The target was mitochondrial 39S ribosomal protein L33 from a flatworm (Platyhelminthes), or a domain of it: MSSPASSRGLVKIVLVLMESLSGSGHCIHGFRCKTQTTPKEVIAFDPLIQQNVIYREKKKIKTLHKTH

The starting binder was an antibody Fv, numbered sequentially along each chain: VH: QVQLVQSGAEVKKPGASVKVSCKASGYTFTNYNINWMRQAPGQGLEWMGWIVTTNGSTKYADKFQGRVTFTLDTSISTAYMELSRLRSDDTAVYYCARVETGSIGYFDYWGQGTLVTVSS VL: DVVMTQSPLSLPVTLGQPASISCRSSQSYSPSLASGLLHWYLQKPGQSPQLLIYKASNRASGVPDRFSGSGSGTDFTLKISRVEAEDVGVYYCMQAQQMPYTFGQGTKLEIK

Predicted structure:
Amino acid sequence: MSSPASSRGLVKIVLVLMESLSGSGHCIHGFRCKTQTTPKEVIAFDPLIQQNVIYREKKKIKTLHKTH
Amino acid sequence: QVQLVQSGAEVKKPGASVKVSCKASGYTFTNYNINWMRQAPGQGLEWMGWIVTTNGSTKYADKFQGRVTFTLDTSISTAYMELSRLRSDDTAVYYCARVETGSIGYFDYWGQGTLVTVSS
Amino acid sequence: DVVMTQSPLSLPVTLGQPASISCRSSQSYSPSLASGLLHWYLQKPGQSPQLLIYKASNRASGVPDRFSGSGSGTDFTLKISRVEAEDVGVYYCMQAQQMPYTFGQGTKLEIK
Repeated sequence: MSSPASSRGLVKIVLVLMESLSGSGHCIHGFRCKTQTTPKEVIAFDPLIQQNVIYREKKKIKTLHKTH
Repeated sequence: QVQLVQSGAEVKKPGASVKVSCKASGYTFTNYNINWMRQAPGQGLEWMGWIVTTNGSTKYADKFQGRVTFTLDTSISTAYMELSRLRSDDTAVYYCARVETGSIGYFDYWGQGTLVTVSS
Repeated sequence: DVVMTQSPLSLPVTLGQPASISCRSSQSYSPSLASGLLHWYLQKPGQSPQLLIYKASNRASGVPDRFSGSGSGTDFTLKISRVEAEDVGVYYCMQAQQMPYTFGQGTKLEIK
């Protein structure tokens, strides 16, 4: 993400736990580049309230490696 | 015609409870969740919480947690809001409104409002 | 809680002239997400609120095209290109970004 695609390097992806901002307590997993400086946010379906809501990164789970 | 028709105005003493009904018509009741709002005289709108019409799950704003209860009677397409241990600052117009399931939380139809007056 | 701040709170306007109402959120989210979760309501005198604009810029059914909404991030605007007498009332913005949902203080539009 921060590196040019044609240059040599190791791309790192972070697995994150994301929590519904509805207050339902529902969580999903997400992925982002390690170099991203802001918490990941997405709109996704929360089955506990049956609505689309914002999920926001709550914690980092682990870093994964991806080489190009 | 989509309609949400609420029960009539109520006058209560401090410490009592009130139960407001919201009867839906003109649409499939379980395709929409019900939210409750209130508006004190001369003031803005305040969200109180939601109930999921397919299974009765609820979420209450922290301010009302422990005093408010939302229920449903799906056989008559009706939602209820009960507020207990009333105090004078609970005087407000109470509204129900619907949100389509699977949608983002905007209220396309509102009930006409129910005035609840709490006075000693 | 997310605080929604409207400006102005009182808006006297001459019939046929444009009007503009701003709404600012105390919480910043991704720009596209924030616009998807910002809605406008009109409460006409003696009536319950009615949906006017959803997702920052989409007009609700039956809303005239003189109403438009815009904005992203923390700053949102409702515009009326030519005010008519039926537009009198209190305008509220609402965030549905996170619970509890919160409304702006309201903007009272009046004909002067």

The site comprised target strand residues between Glu41 and Arg56, with loops at Leu21 to Gly23 and Leu48 to Ile49. Heavy-chain CDR-H3 paired its backbone with target Gln50 and Asn52, while CDR-H1 and CDR-H2 met Ile49. Light-chain CDR-L1 covered target Glu41 to Ile43 and Ile54, and CDR-L3 held Leu21. All structures and binding outcomes here were predicted by computer, and none was measured.

## Candidate 1

Changing heavy-chain Val99 to Pro and Thr101 to Tyr, with light-chain Ser30 to Glu, decreased predicted affinity. Val99 and Thr101 had rested against target Gln51 and Gln50, and Ser30 had hydrogen-bonded to Glu41. The variant could not be placed reliably, though repulsion between the two glutamates was a plausible cost.

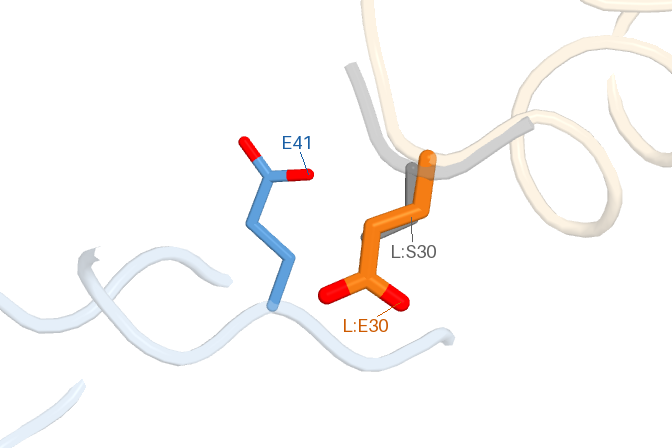
Light-chain Ser30 to Glu beside target Glu41, with the old side chain gray, the new one orange and the target blue. Each close-up shows one of several predicted models, with close polar atoms joined by dashes; a bond that most other predictions lack is treated as absent in the text.

## Candidate 2

Light-chain Tyr29 to Arg and Leu37 to Tyr were disfavored by the calculation. Tyr29 had spanned target Leu21, Glu41 and Ile54, with Leu37 also against Ile54. No dependable binding mode emerged, but arginine probably suited this largely hydrophobic patch less well than a ring.

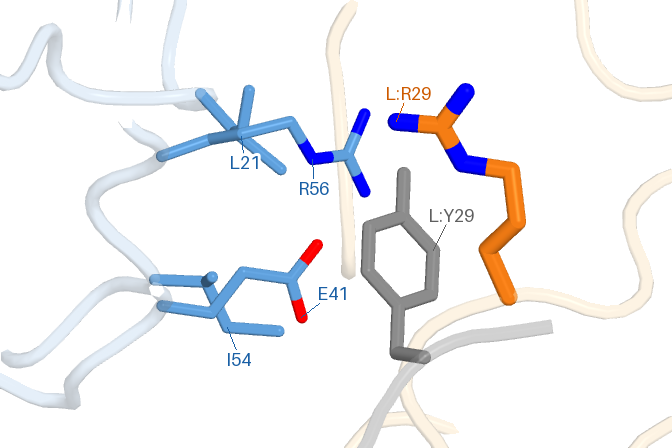
Light-chain Tyr29 to Arg, with target Leu21, Glu41, Ile54 and Arg56.

## Candidate 3

With heavy-chain Asn33 to Leu and light-chain Met99 to His, the Fv was predicted to bind more weakly. Asn33 had hydrogen-bonded to the backbone of target Ile49, while Met99 had paired backbones with Leu21 and touched Ser22. The new arrangement was too uncertain to explain the loss.

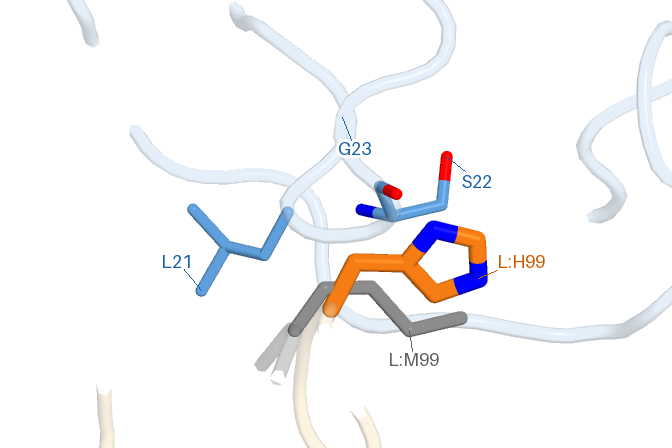
Light-chain Met99 to His near target Leu21, Ser22 and Gly23.

## Candidate 4

Heavy-chain Asn33 to Glu, Val52 to Ile and Val99 to Gly were together predicted to be deleterious. The first two positions had contacted target Ile49, and the third Gln51. Glycine left no side chain to cover Gln51, but without a trustworthy structure the cause stayed open.

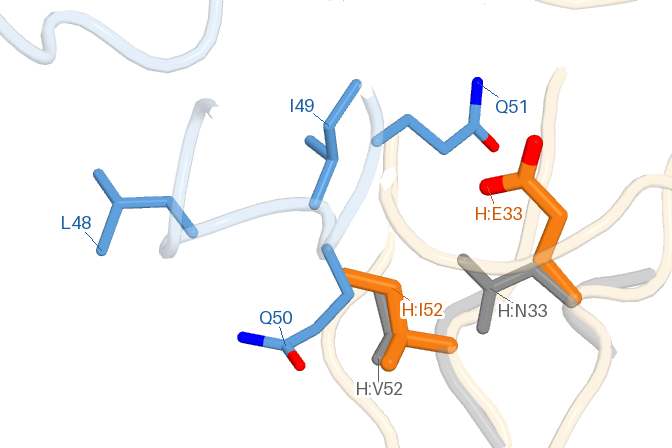
Heavy-chain Val52 to Ile and Asn33 to Glu, overlaid on the earlier pose beside target Leu48 to Gln51.

## Candidate 5

Predicted affinity decreased sharply with heavy-chain Asn33 to Asp and Lys59 to Glu, plus light-chain Leu37 to Ile. Asn33 and Lys59 had hydrogen-bonded to the target backbone at Ile49 and Gly23, and Leu37 had met Ile54. Two carboxylates facing backbone carbonyls may have been costly, although the new contacts were unresolved.

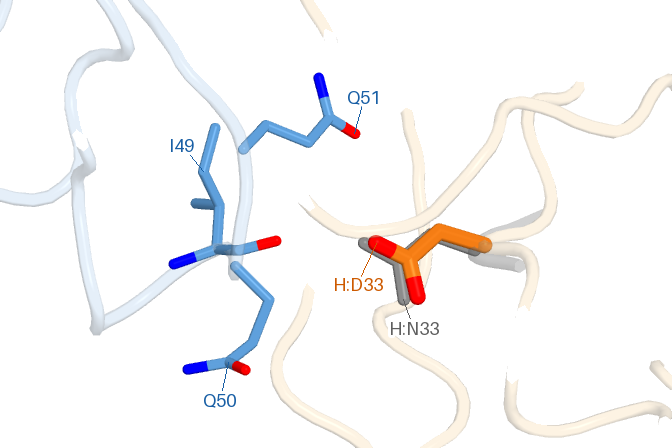
Heavy-chain Asn33 to Asp, overlaid on the earlier pose beside target Ile49, Gln50 and Gln51.

## Candidate 6

The calculation disfavored heavy-chain Thr101 to Gly combined with light-chain Tyr29 to Leu. Both shrank contacting side chains, one at target Gln50 and the other across Leu21, Glu41 and Ile54. Poorer coverage was possible, but the variant had no well-defined placement. The starting design remained the current lead.

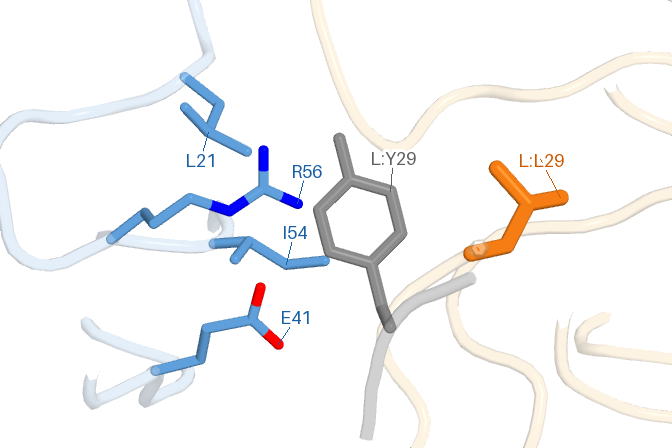
Light-chain Tyr29 to Leu, with target Leu21, Glu41, Ile54 and Arg56.

## Candidate 7

Heavy-chain Ser57 to Arg and Ile104 to Tyr greatly increased predicted affinity, and both were carried forward. Arg57 lay against target Leu48, which serine had only grazed. Tyr104 kept the contact with target Asn52 but gave up Ile43, which light-chain Leu37 picked up. Heavy-chain Glu100 and Ser103 gained hydrogen bonds to target Gln51, suggesting that CDR-H3 sat better against the strand.

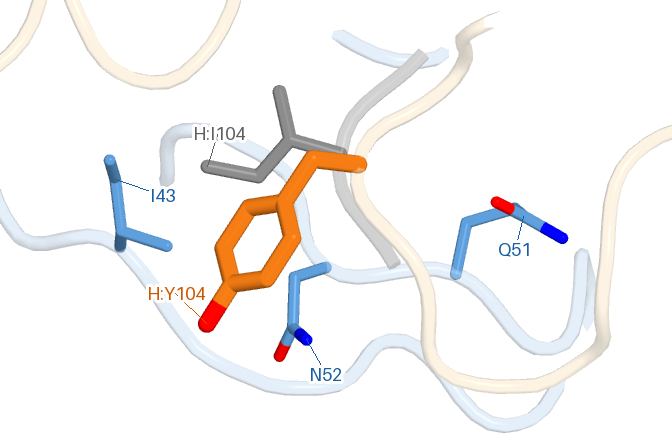
Heavy-chain Ile104 to Tyr near target Ile43, Gln51 and Asn52.

## Candidate 8

A variant carrying heavy-chain Arg57 to Lys and Tyr104 to Met, with light-chain Tyr101 to Phe, was predicted to bind far more weakly. Lys57 lost target Leu48, and Met104 returned to Ile43 while keeping Asn52. The two new hydrogen bonds to target Gln51 vanished, so much of the previous rearrangement was undone. Light-chain position 101 made only marginal contact with either ring.

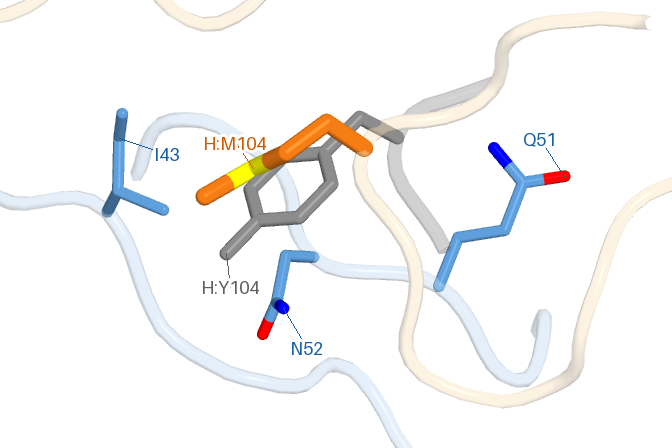
Heavy-chain Tyr104 to Met near target Ile43, Gln51 and Asn52.

## Candidate 9

Heavy-chain Trp50 to Met and light-chain Gln97 to Phe were predicted to be beneficial, and this became the current lead. Met50 stayed on target Ile49, while Phe97 only brushed Leu21 and Ile54. Heavy-chain Val52 reached target Gln50 and light-chain Met99 reached Ile49, perhaps because removing the bulky indole allowed a closer approach. Some contacts were lost, including the bond from heavy-chain Ser103 to target Gln51.

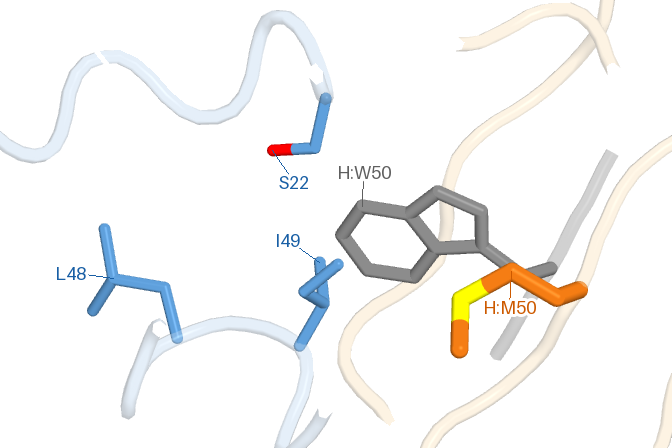
Heavy-chain Trp50 to Met, with target Ser22, Leu48 and Ile49.

## Candidate 10

Heavy-chain Arg57 to Thr, Glu100 to Pro and Gly105 to Tyr were predicted to be neutral and were not kept. Thr57 lost arginine's hydrogen bond to the target Ser24 backbone and most of its contact with Leu48. Pro100 retained the backbone bond to target Gln51, while Tyr105 traded its own for packing. New hydrogen bonds from heavy-chain Lys59 and Ser103 may have offset the losses.

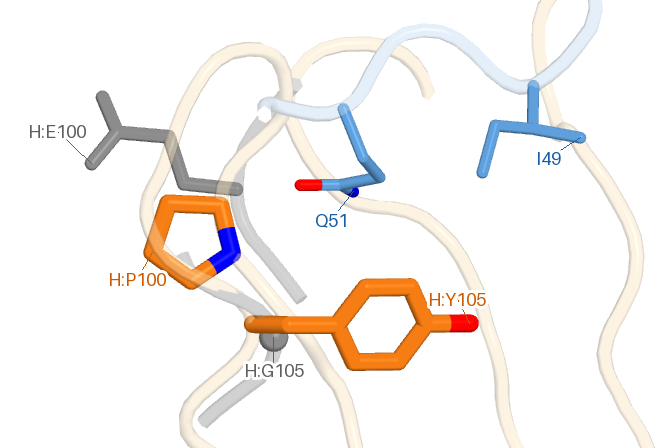
Heavy-chain Gly105 to Tyr and Glu100 to Pro beside target Ile49 and Gln51.

## Candidate 11

Heavy-chain Arg57 to Phe, with light-chain Ser30 to Arg and Gln98 to Phe, lowered predicted affinity. Phe57 covered target Ser24, Leu48 and Ile49 without arginine's hydrogen bond, and Phe98 stayed on Leu21. Despite its complementary charge, Arg30 lost serine's side-chain bond to target Glu41. Two CDR-H3 backbone bonds to target Gln51 also went, and the extra packing apparently did not compensate.

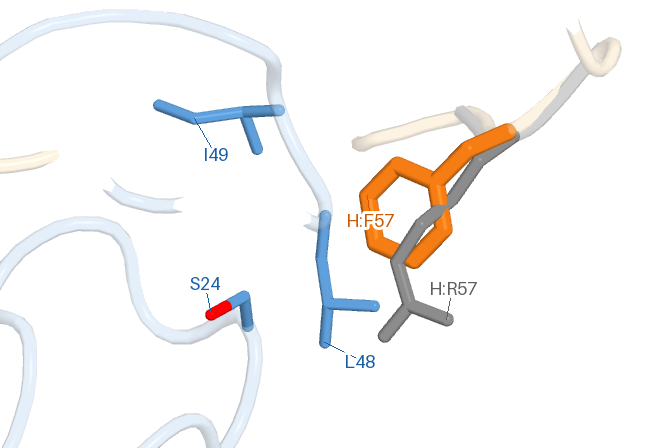
Heavy-chain Arg57 to Phe near target Ser24, Leu48 and Ile49.

## Candidate 12

The calculation favored heavy-chain Asn33 to Pro with light-chain Gly36 to Gln and Met99 to Ala, and all three entered the current lead. Gln36 reached target Ile43, where glycine had offered nothing. Pro33 gave up the hydrogen bond to target Ile49, and Ala99 left Ile49 but kept its backbone bond to Leu21. Light-chain Leu33 gained target Ile54 and heavy-chain Ser103 regained Gln51, so better strand coverage may have outweighed the losses.

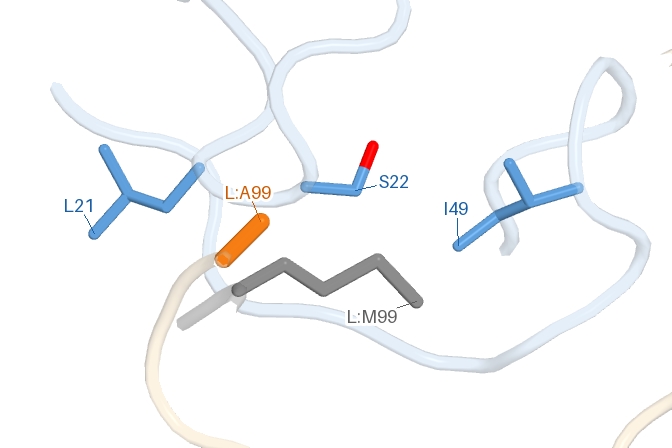
Light-chain Met99 to Ala, with target Leu21, Ser22 and Ile49.

## Candidate 13

Weaker binding was predicted for heavy-chain Tyr104 to Gly with light-chain Tyr29 to Phe. Gly104 scarcely reached target Asn52, and neighboring heavy-chain Gly105 lost its bond to Gln51. Without the hydroxyl, Phe29 kept target Leu21 and Ile54 but exchanged Glu41 for Arg56. Either missing tyrosine could have been responsible.

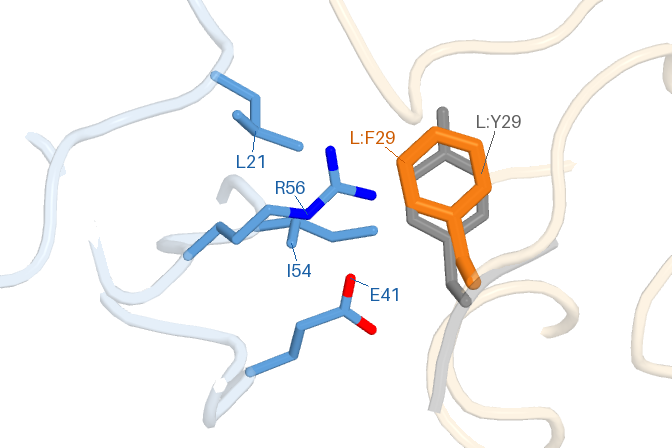
Light-chain Tyr29 to Phe among target Leu21, Glu41, Ile54 and Arg56.

## Candidate 14

Heavy-chain Pro33 to Asn and Arg57 to Asn, with light-chain Gln98 to Glu, left predicted affinity about the same, and the current lead stood. The asparagines hydrogen-bonded to the target backbone at Ile49 and Leu48 respectively, and Glu98 stayed on Leu21. Those bonds may have balanced the packing lost by arginine on target Leu48 and by light-chain Tyr29 on Leu21.

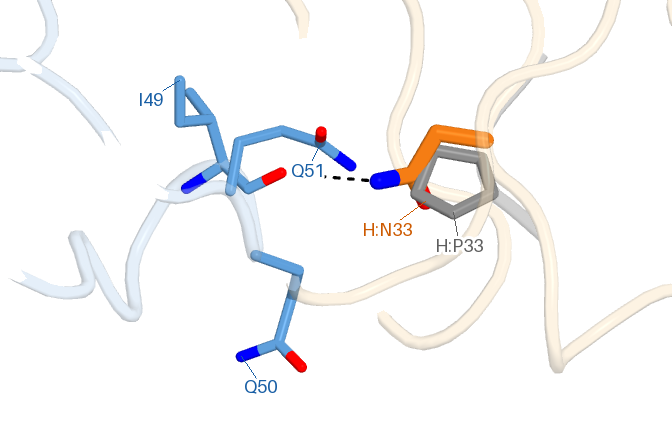
Heavy-chain Pro33 to Asn beside target Ile49, Gln50 and Gln51.

## Candidate 15

The calculation was indifferent to heavy-chain Gly105 to Asn with light-chain Gln98 to Val, and neither was retained. Asn105 kept the backbone bond to target Gln51 and added packing, while heavy-chain Ser103 lost its bond there. Val98 touched target Leu21 as glutamine had, suggesting a tolerant position.

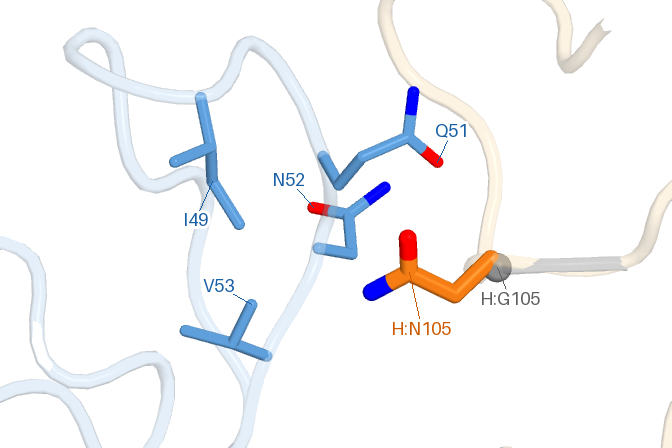
Heavy-chain Gly105 to Asn, with target Ile49, Gln51, Asn52 and Val53.

## Candidate 16

Heavy-chain Gly102 to Leu and light-chain Tyr29 to Arg were predicted to be deleterious. Leu102 preserved the bonds to target Gln50 and Asn52 and added contact with Phe45. Arg29 abandoned target Leu21, Glu41 and Ile54 for a backbone bond to Arg56, and the bonds to Glu41 passed from light-chain Ser30 to Ser32. This disturbance of CDR-L1 seemed the likelier cause.

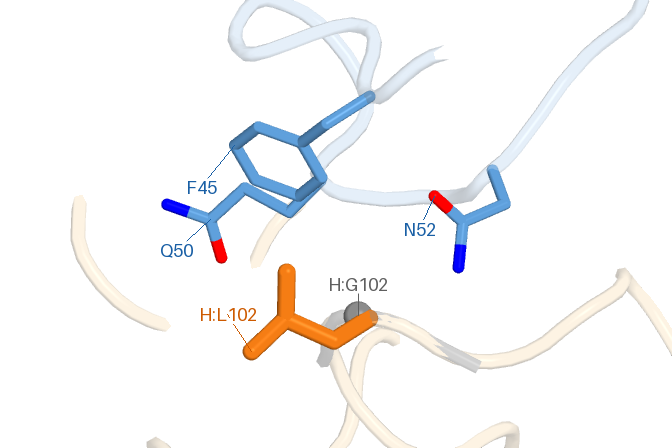
Heavy-chain Gly102 to Leu near target Phe45, Gln50 and Asn52.

## Candidate 17

Heavy-chain Pro33 to Asn with light-chain Ala99 to Val was predicted to be neutral and was not adopted. Asn33 restored the bond to target Ile49, and Val99 matched alanine's contacts with Leu21 and Ser22. Losses elsewhere, at target Gln50, Gln51 and Leu21, may have cancelled any gain.

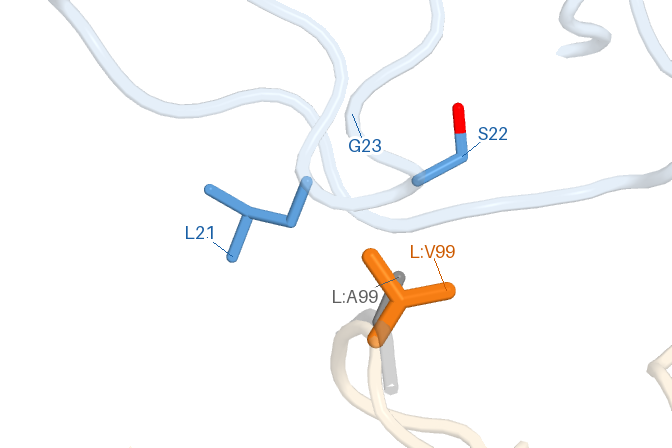
Light-chain Ala99 to Val beside target Leu21, Ser22 and Gly23.

## The final design and the target's preferences

Candidate 12 was the best overall, predicted to bind far more tightly than the start. It carried heavy-chain Pro33, Met50, Arg57 and Tyr104, and light-chain Gln36, Phe97 and Ala99.

Its sequence was: VH: QVQLVQSGAEVKKPGASVKVSCKASGYTFTNYPINWMRQAPGQGLEWMGMIVTTNGRTKYADKFQGRVTFTLDTSISTAYMELSRLRSDDTAVYYCARVETGSYGYFDYWGQGTLVTVSS VL: DVVMTQSPLSLPVTLGQPASISCRSSQSYSPSLASQLLHWYLQKPGQSPQLLIYKASNRASGVPDRFSGSGSGTDFTLKISRVEAEDVGVYYCMQAFQAPYTFGQGTKLEIK

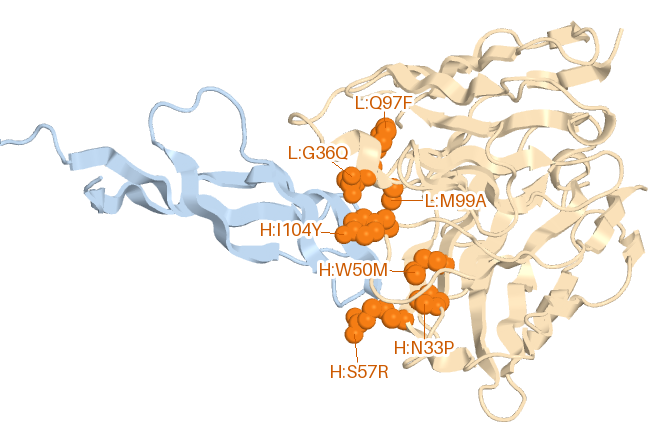
The final complex, with the target pale blue, the binder pale orange and side chains differing from the start as orange spheres.

The predictions favored a heavy-chain CDR-H3 that hydrogen-bonded along target Gln50 to Asn52, mostly through its backbone, with tyrosine at 104. Heavy-chain Met50 and Val52 gave target Ile49 hydrophobic cover, and Lys59 donated a bond to the target Gly23 backbone. Arginine at heavy-chain 57 suited target Leu48, though threonine and asparagine appeared in neutral combinations.

On the light chain, the predictions favored Tyr29 across target Leu21, Glu41 and Ile54, a small hydroxyl at 30 for Glu41, and Leu33, Gln36 and Leu37 around target Ile43. Light-chain 99 bonded through its backbone, so a small side chain sufficed. Light-chain 98 and heavy-chain 105 accepted several residues, and heavy-chain 33 took proline or asparagine.

The calculation disfavored every candidate that replaced light-chain Tyr29 or Ser30, removed heavy-chain Tyr104, or put an acid at heavy-chain 33 or 59. These were the changes to avoid, with the caution that none was tested alone.